# Designing a minibinder against a DUF3127 domain-containing protein

The binder covers a surface of β-strands and connecting loops on a DUF3127 domain-containing protein from Caudoviricetes. Aromatic side chains lie among polar and charged ones there, so the site offers a mixture of nonpolar packing, hydrogen bonds and salt bridges.

Target sequence: MELNVKIHSIGQTQNVSDKFSKREFVVETQEEYKQYLLLQVTKDKCGLLDSYKVGQEVKVSLNLRGRLWTNPEGVEKCFNTLECWKISNDSETSNLSSEPTSTQQATAPSGDDSGLPF

The starting design is a minibinder of 64 residues in three helices.

Starting sequence: SIKERAKRAIKKVEEKLAKKENEKLFQMLNQLWYLLDLVEEGVEEKIEDLEDLAEDAEEYIANS

Here is the predicted structure of the unmutated complex.
């Protein structure tokens, strides 16, 4: 499921366990009546949020999952996960910045047919 | 199999939660279910994450 949202706040990375971390962030929907959604990213994707800032409009791709759990006392609990597995600034295509702008390609053919062919 | 190992770890977590509520363990269980659902749908790149979290959850239970 994809949504265009505005970043409202970005939490700190939390260690759920030694090998598994997550980072929560709140986004604001772009509807007439704004809604706020608590999303998370996990593991290596936690660092992706460092490239974004509060107030920035982004496109998020979400996995929505949920399960019911009933304990032996008969109390039912519902678990939901809104995991962001991809985030991008879709209105801005190119992206990035620190790339070597000129990938020089030196092609100096010997002049057979001269130029570099196609 | 890795899915069966993960299912056993999930069962241990569920049994622990059935005796005593634990917020951190609930967070781990929710992640385990999420990862297991993806792995069962064929998202194999999540297998290592599922195994890692299952191991960590078992360690958490052993220390509590």
């Amino acid at each position: 499921m994809e949504l265009n949202v505005k970043i409202h706040s970005i939490g700190q990375t939390q260690n759920v366990s030694d090998k598994f971390s997550k980072r929560e962030f709140v986004v604001e929907t772009q509807e007439e009546y704004k809604q706020y959604l608590l999303l998370q990213v996990t593991k290596d994707k936690c660092g992706l949020l460092d490239s974004y800032k509060v107030g920035q409009e982004v496109k998020v791709s979400l996995n929505l999952r949920g399960r019911l759990w009933t304990n032996p006392e008969g109390v039912e609990k519902c678990f939901n996960t809104l995991e962001c597995w991809k985030i991008s600034n879709d209105s801005e295509t190119s992206n990035l910045s620190s790339e070597p702008t000129s990938t020089q390609q030196a092609t100096a053919p010997s002049g057979d047919d001269s130029g570099l062919p196609f | 199999s890795i899915k069966e190992r993960a299912k056993r770890a999930i069962k241990k977590v569920e049994e622990k939660l059935a005796k005593k509520e634990n917020e951190k363990l609930f967070q781990m269980l929710n992640q385990l279910w999420y990862l297991l659902d993806l792995v069962e749908e064929g998202v194999e790149e999540k297998i290592e994450d599922l195994e890692d979290l299952a191991e960590d959850a078992e360690e958490y239970i052993a220390n509590s």

All structures and effects on binding described here, however reasonable they look, are computed and have not been measured. Each step makes one or more swaps in the parent sequence, meaning the best binder so far, and is judged against it.

## 1. K24R, F26M and W33F

Together, K24R, F26M and W33F leave predicted affinity about the same. All lie in helix 2: the first keeps a positive charge, the second replaces a ring with a flexible chain, and the third shrinks a ring. Neither design can be placed reliably on the target, and the starting sequence remains the parent.

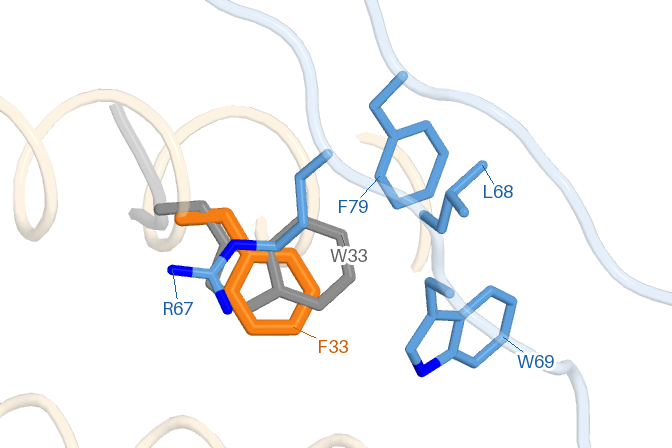
W33F near target R67, L68, W69 and F79, with the old side chain in gray, the new one in orange and target residues in blue. These views use one predicted model apiece and draw its polar contacts as dashes; some don't hold up in repeat predictions, and the text doesn't count them.

## 2. W33F

On its own, W33F gives a predicted loss and is dropped. Phenylalanine has less surface than tryptophan and lacks its hydrogen-bond donor, but with the binding geometry uncertain in both designs, no contact can be held responsible.

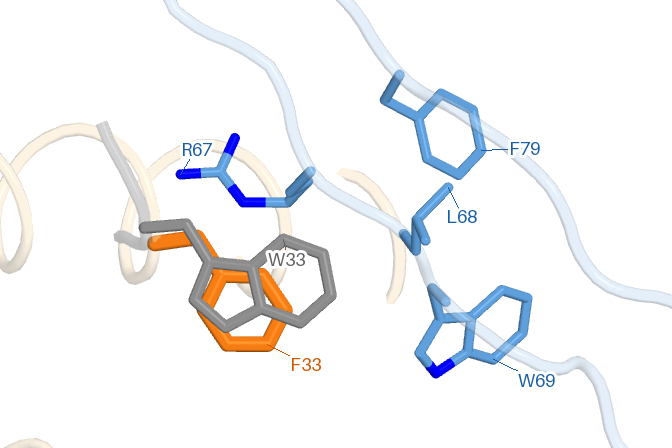
W33F beside target R67, L68, W69 and F79.

## 3. N30P

N30P is predicted to strengthen binding. The binder now has a well-defined position on the target, with P30 in helix 2 resting against target F79. Proline often disturbs a helix, yet its nonpolar ring suits an aromatic neighbor, and either that packing or a changed backbone shape may help. P30 enters the parent sequence.

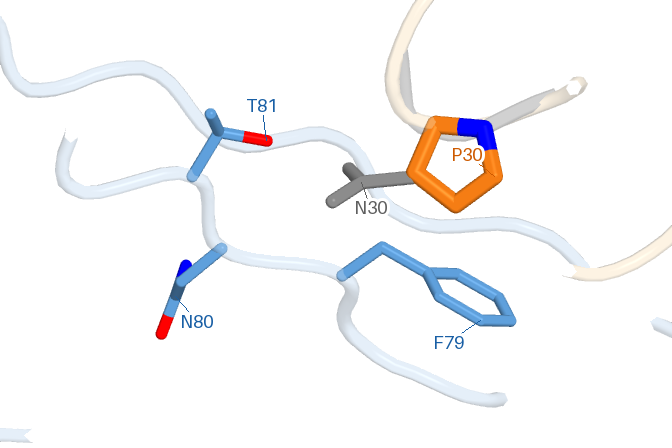
N30P with target F79, N80 and T81.

## 4. Y34Q and D52Y

Combining Y34Q with D52Y causes a large predicted loss. In the parent, Y34 of helix 2 lies against target N63, R65, T81 and E83, hydrogen bonding to N63 and E83. Binder D52, in helix 3, contacts target K19 and forms a salt bridge with target K43. The variant gives up that ring and that charge, has no dependable placement, and is discarded. Either swap could be responsible.

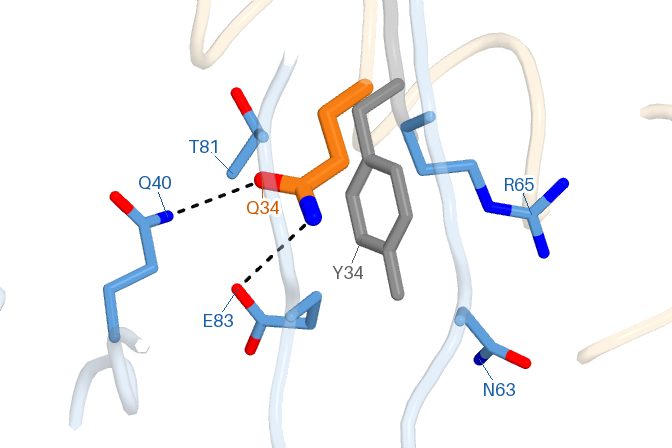
Y34Q among target Q40, N63, R65, T81 and E83.

## 5. Q31Y

Predicted affinity decreases sharply with Q31Y. Binder Q31, in helix 2, sits against target F20 and hydrogen bonds to target Q40. With tyrosine there, the model no longer settles on a binding arrangement. The rigid ring may be too bulky for a spot that suits a slender amide, and Q31 stays.

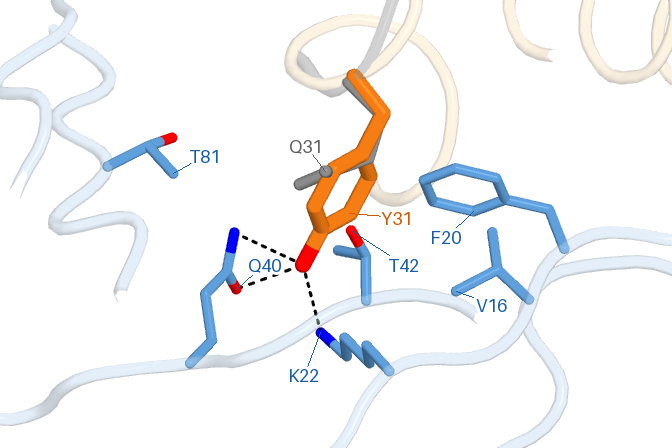
Q31Y with target V16, F20, K22, Q40, T42 and T81.

## 6. Q27E, L38M and V43K

The set of Q27E, L38M and V43K is favored by the calculation. In helix 2, Q27 only grazes target V16, whereas E27 packs against it. Likewise, L38 brushes target N63 and R65, while the longer M38 makes fuller contact with N63. Binder loop position 43 has no lasting contact in either form, and binder Y34 loses its hydrogen bond to target E83. Closer packing may explain the gain, though no swap can be credited alone. All three are carried forward.

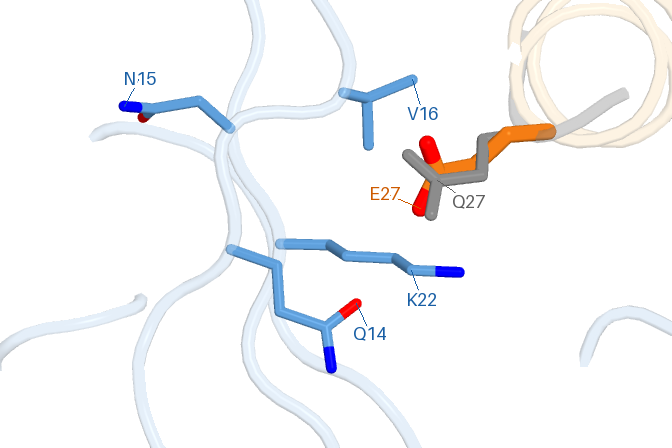
Q27E near target Q14, N15, V16 and K22.

## 7. F26M and W33F

Pairing F26M with W33F yields a predicted gain, and both join the parent sequence. Binder F26 contacts target W69 and F79, while M26 keeps only W69. F33 covers target R67, W69 and F79, as W33 does.

Elsewhere, binder E14 gains a hydrogen bond to target W69 and binder A18 meets target P72, although binder E21 approaches the like-charged target E73. The smaller side chains may let helix 1 settle closer. Both swaps appear without benefit in step 1, and W33F alone is disfavored in step 2, so their value seems to depend on the surrounding sequence.

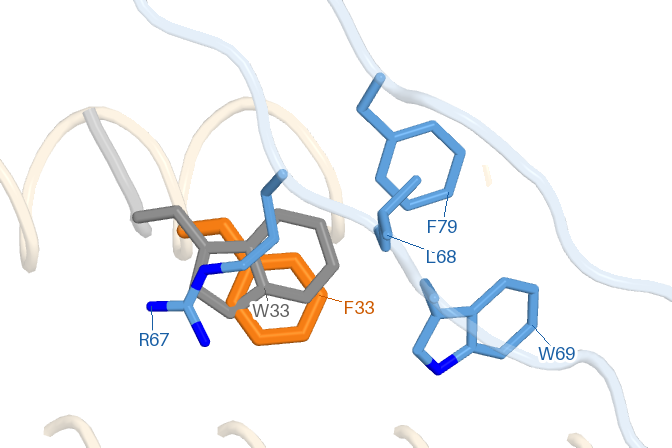
W33F shown with target R67, L68, W69 and F79.

## 8. L35N

L35N produces a large predicted gain and is kept. Leucine at this helix 2 position packs against target F20, which asparagine hardly reaches. Meanwhile, binder M28 gains contact with target V16 and S17, binder E27 leaves V16, and binder D56 comes near the like-charged target D18. Reduced packing is not an obvious advantage, but a smaller, polar residue may allow this stretch of the target to sit better against the binder.

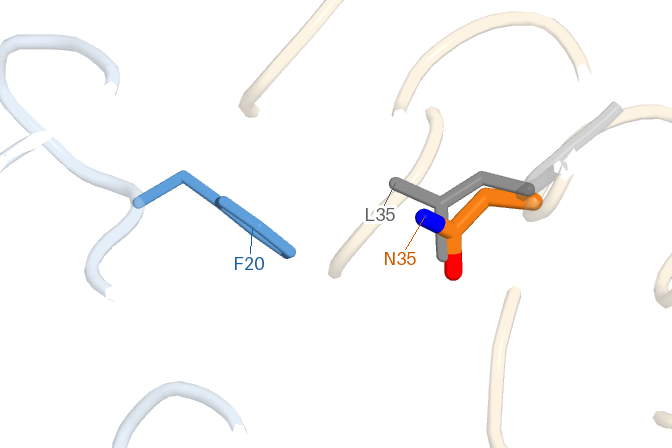
L35N next to target F20.

## 9. E48K

E48K makes essentially no difference to predicted binding. Glutamate and lysine at this helix 3 position both merely skim target K43, probably too loosely for the charge reversal to matter. The parent sequence retains E48.

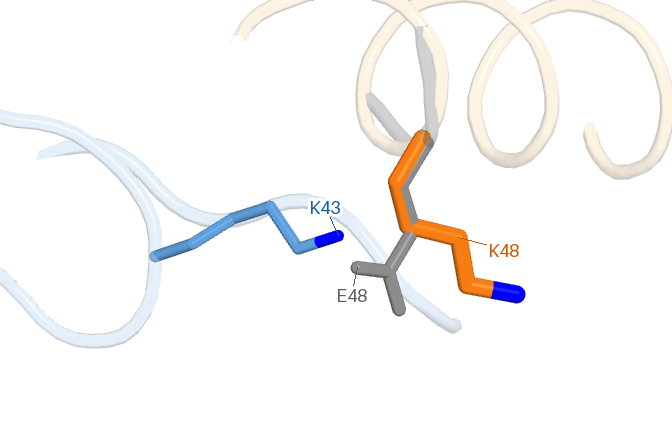
E48K beside target K43.

## 10. E14V

E14V is predicted to weaken binding. Binder E14, in helix 1, hydrogen bonds to target W69, whereas the short, nonpolar valine makes only glancing contact. New packing of binder I10 on target F118 and binder K11 on target L116 apparently fails to make up for the bond. The swap is not adopted.

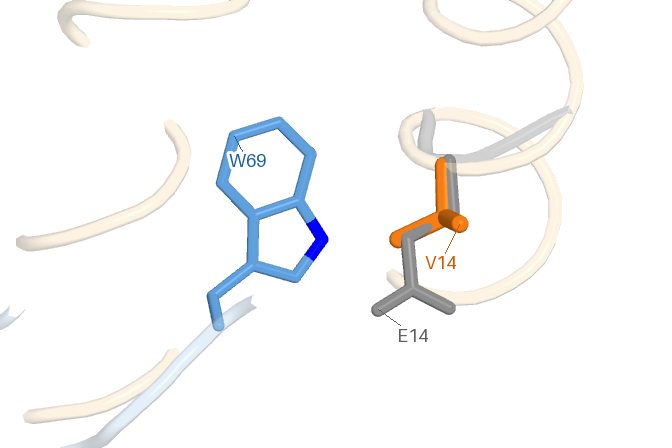
E14V near target W69, with the old binder laid onto the new pose.

## 11. D49N

With D49N, predicted affinity is roughly unchanged. Both residues pack against target F20 from helix 3, but the neutral amide loses the salt bridge to target K43. That bridge seems dispensable, perhaps because binder D52 also pairs with the same lysine. D49 stays in the parent sequence.

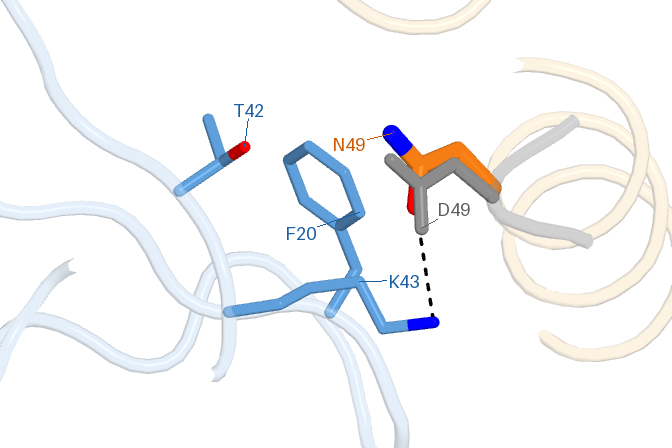
D49N with target F20, T42 and K43.

## 12. Y34D

Y34D is far inferior by the score and is rejected. Tyrosine spans target N63, R65, T81 and E83, and in this parent it again hydrogen bonds to E83. Aspartate manages only contact with target R65 and a hydrogen bond to target T81. Binder M38 also leaves target N63, and binder K43 nears the like-charged target R65. Losing the broad ring probably outweighs the packing gained by binder M26 and E27.

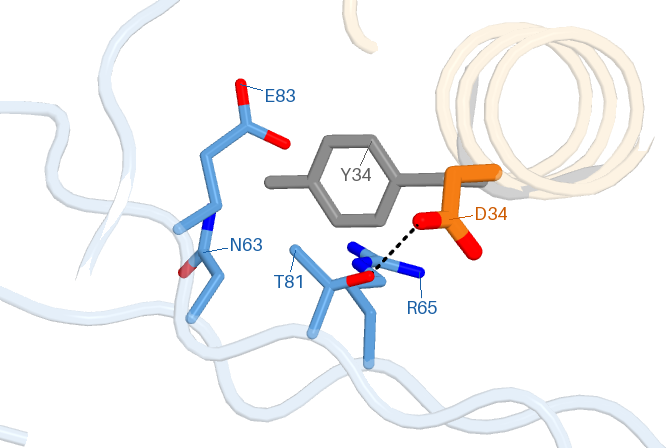
Y34D among target N63, R65, T81 and E83.

## 13. L29V

Predicted affinity decreases with L29V, so leucine remains. Either side chain reaches target W69 and F79 from helix 2. Binder L17 gains contact with target P72, while binder M28 loses target V16. These changes offer no clear explanation, though the shorter, β-branched valine may fill the space less well and generally suits helices less.

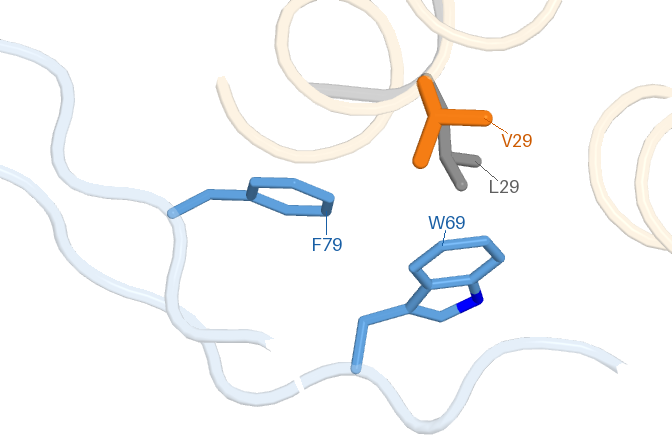
L29V beside target W69 and F79.

## 14. Q31Y, K46Y and D49N

The combination of Q31Y, K46Y and D49N is strongly disfavored by the calculation. Y31 keeps the hydrogen bond to target Q40 and lies against target V16, F20 and Q40. In helix 3, K46Y trades a salt bridge with target E83 for a hydrogen bond to target N63, and D49N removes a bridge to target K43. As D49N alone is neutral, the tyrosines are the likelier cause. None of the swaps is kept.

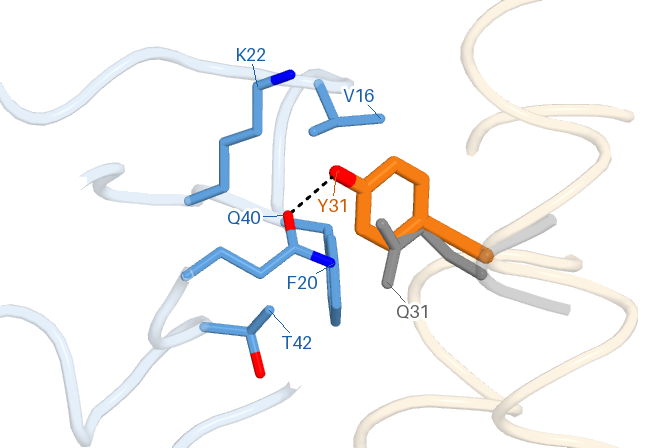
Q31Y near target V16, F20, K22, Q40 and T42.

## 15. N35M

N35M brings a large predicted loss. Methionine restores packing against target F20, while binder M28 loses target V16, partly reversing the changes of step 8. Both leucine and methionine fare far worse than asparagine, which suggests that a larger hydrophobic residue here hinders a better fit nearby. N35 is retained.

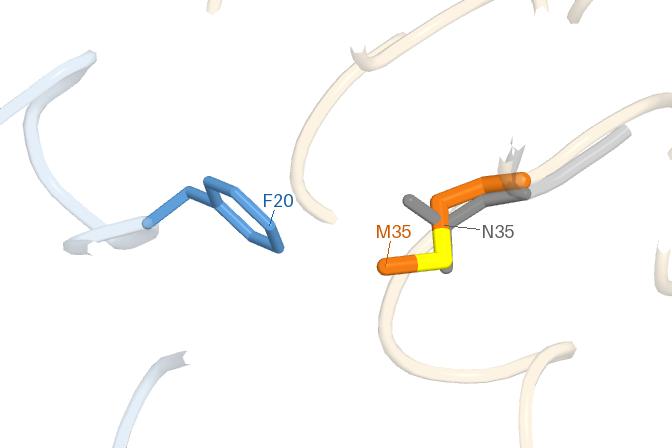
N35M next to target F20.

## 16. D56S

D56S is inferior by the score. From helix 3, D56 nestles against target S17, D18 and K19, hydrogen bonds to S17 and to the backbone of D18 and K19, and forms a salt bridge with K19. Serine preserves only the bond to S17, and binder M28 loses target V16 and S17. The aspartate's network appears to be worth its repulsion from target D18, and D56 stays.

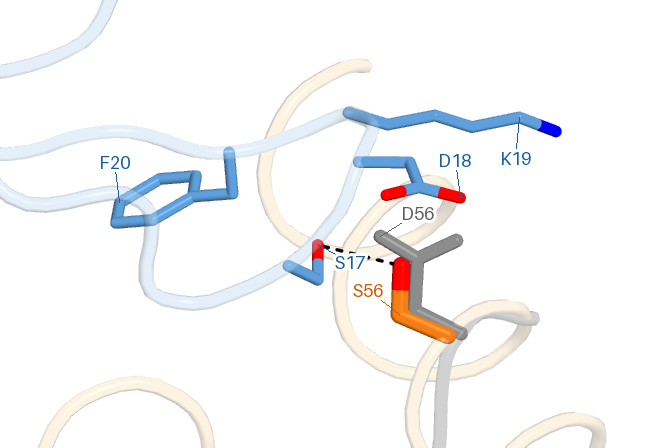
D56S with target S17, D18, K19 and F20.

## 17. K24R, K46Y and D49N

Applied together, K24R, K46Y and D49N are predicted to weaken binding greatly. In the parent, binder K24 hydrogen bonds to the backbone of target N15 and V16, while binder K46 and D49 pair with target E83 and K43, respectively. The variant's placement is too uncertain to assign contacts, and it is set aside. K46Y is a suspect shared with step 14, but K24R may also contribute.

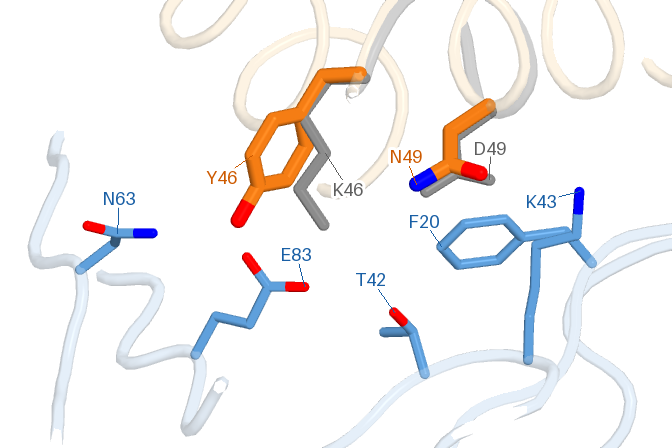
D49N and K46Y near target F20, T42, K43, N63 and E83, with the variant laid onto the earlier design's pose.

## 18. F33L

Predicted affinity decreases steeply with F33L, which is not kept. Leucine still touches target R67, W69 and F79, so the partners alone do not explain the loss. However, binder Y34 leaves target E83 for target F79 and the backbone of N80, and binder K43 approaches target R65. A flat ring at position 33 may fit this patch better and help hold the neighboring tyrosine in place.

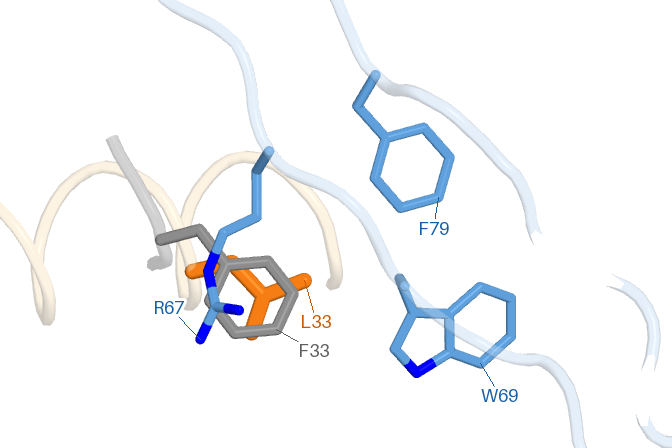
F33L beside target R67, W69 and F79.

## 19. Q31Y and K46Y

Q31Y with K46Y gives a large predicted loss, leaving the parent sequence unchanged. Y31 again contacts target V16, F20 and Q40 and keeps the hydrogen bond, while Y46 forfeits the salt bridge to target E83 and only brushes target R65. Binder Y34 loses its hydrogen bond to E83, and binder M38 leaves target N63. Gains elsewhere, including a salt bridge from binder E27 to target K22, do not compensate. The tyrosines are thus disfavored even without D49N, though K46Y is never tested alone.

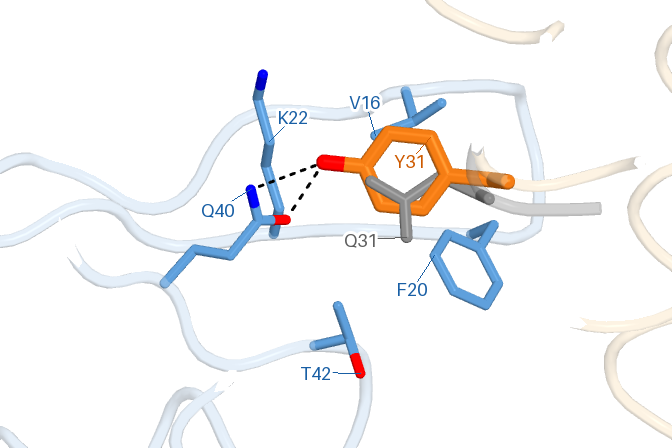
Q31Y among target V16, F20, K22, Q40 and T42.

## The resulting design

The best design is the one from step 8, carrying F26M, Q27E, N30P, W33F, L35N, M38 in place of L38, and V43K. It is far superior to the start by the score, and its interface is modelled with confidence.

Final sequence: SIKERAKRAIKKVEEKLAKKENEKLMEMLPQLFYNLDMVEEGKEEKIEDLEDLAEDAEEYIANS

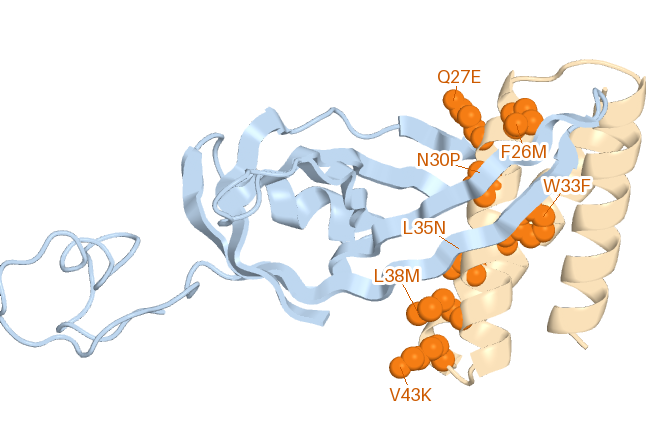
The whole final complex, with the target in pale blue, the binder in pale orange and side chains that differ from the start as orange spheres.

## What this target wants from a binder

The predictions favor a helix 2 that presents nonpolar side chains to target W69 and F79, through binder M26, L29, P30 and F33. Single swaps support proline at 30, leucine over valine at 29, and phenylalanine over leucine at 33. On the same helix, they favor glutamine at 31, facing target Q40, and tyrosine at 34, spanning target N63, R65, T81 and E83. Position 35 does best with the small, polar asparagine, even though it scarcely contacts the target.

Around this center, the calculation prefers hydrogen-bonding acidic residues: binder E14 for target W69, and binder D56 for target S17 through K19. Binder K46 and D52 supply salt bridges that may be worth keeping, although the evidence comes only from combined swaps. E48K and D49N are tolerated without benefit.

The predictions argue against tyrosine at binder position 31, aspartate at 34, larger hydrophobic residues at 35, and shortening the side chains at 14 or 56. Added packing near target F20 is no guarantee of higher predicted affinity.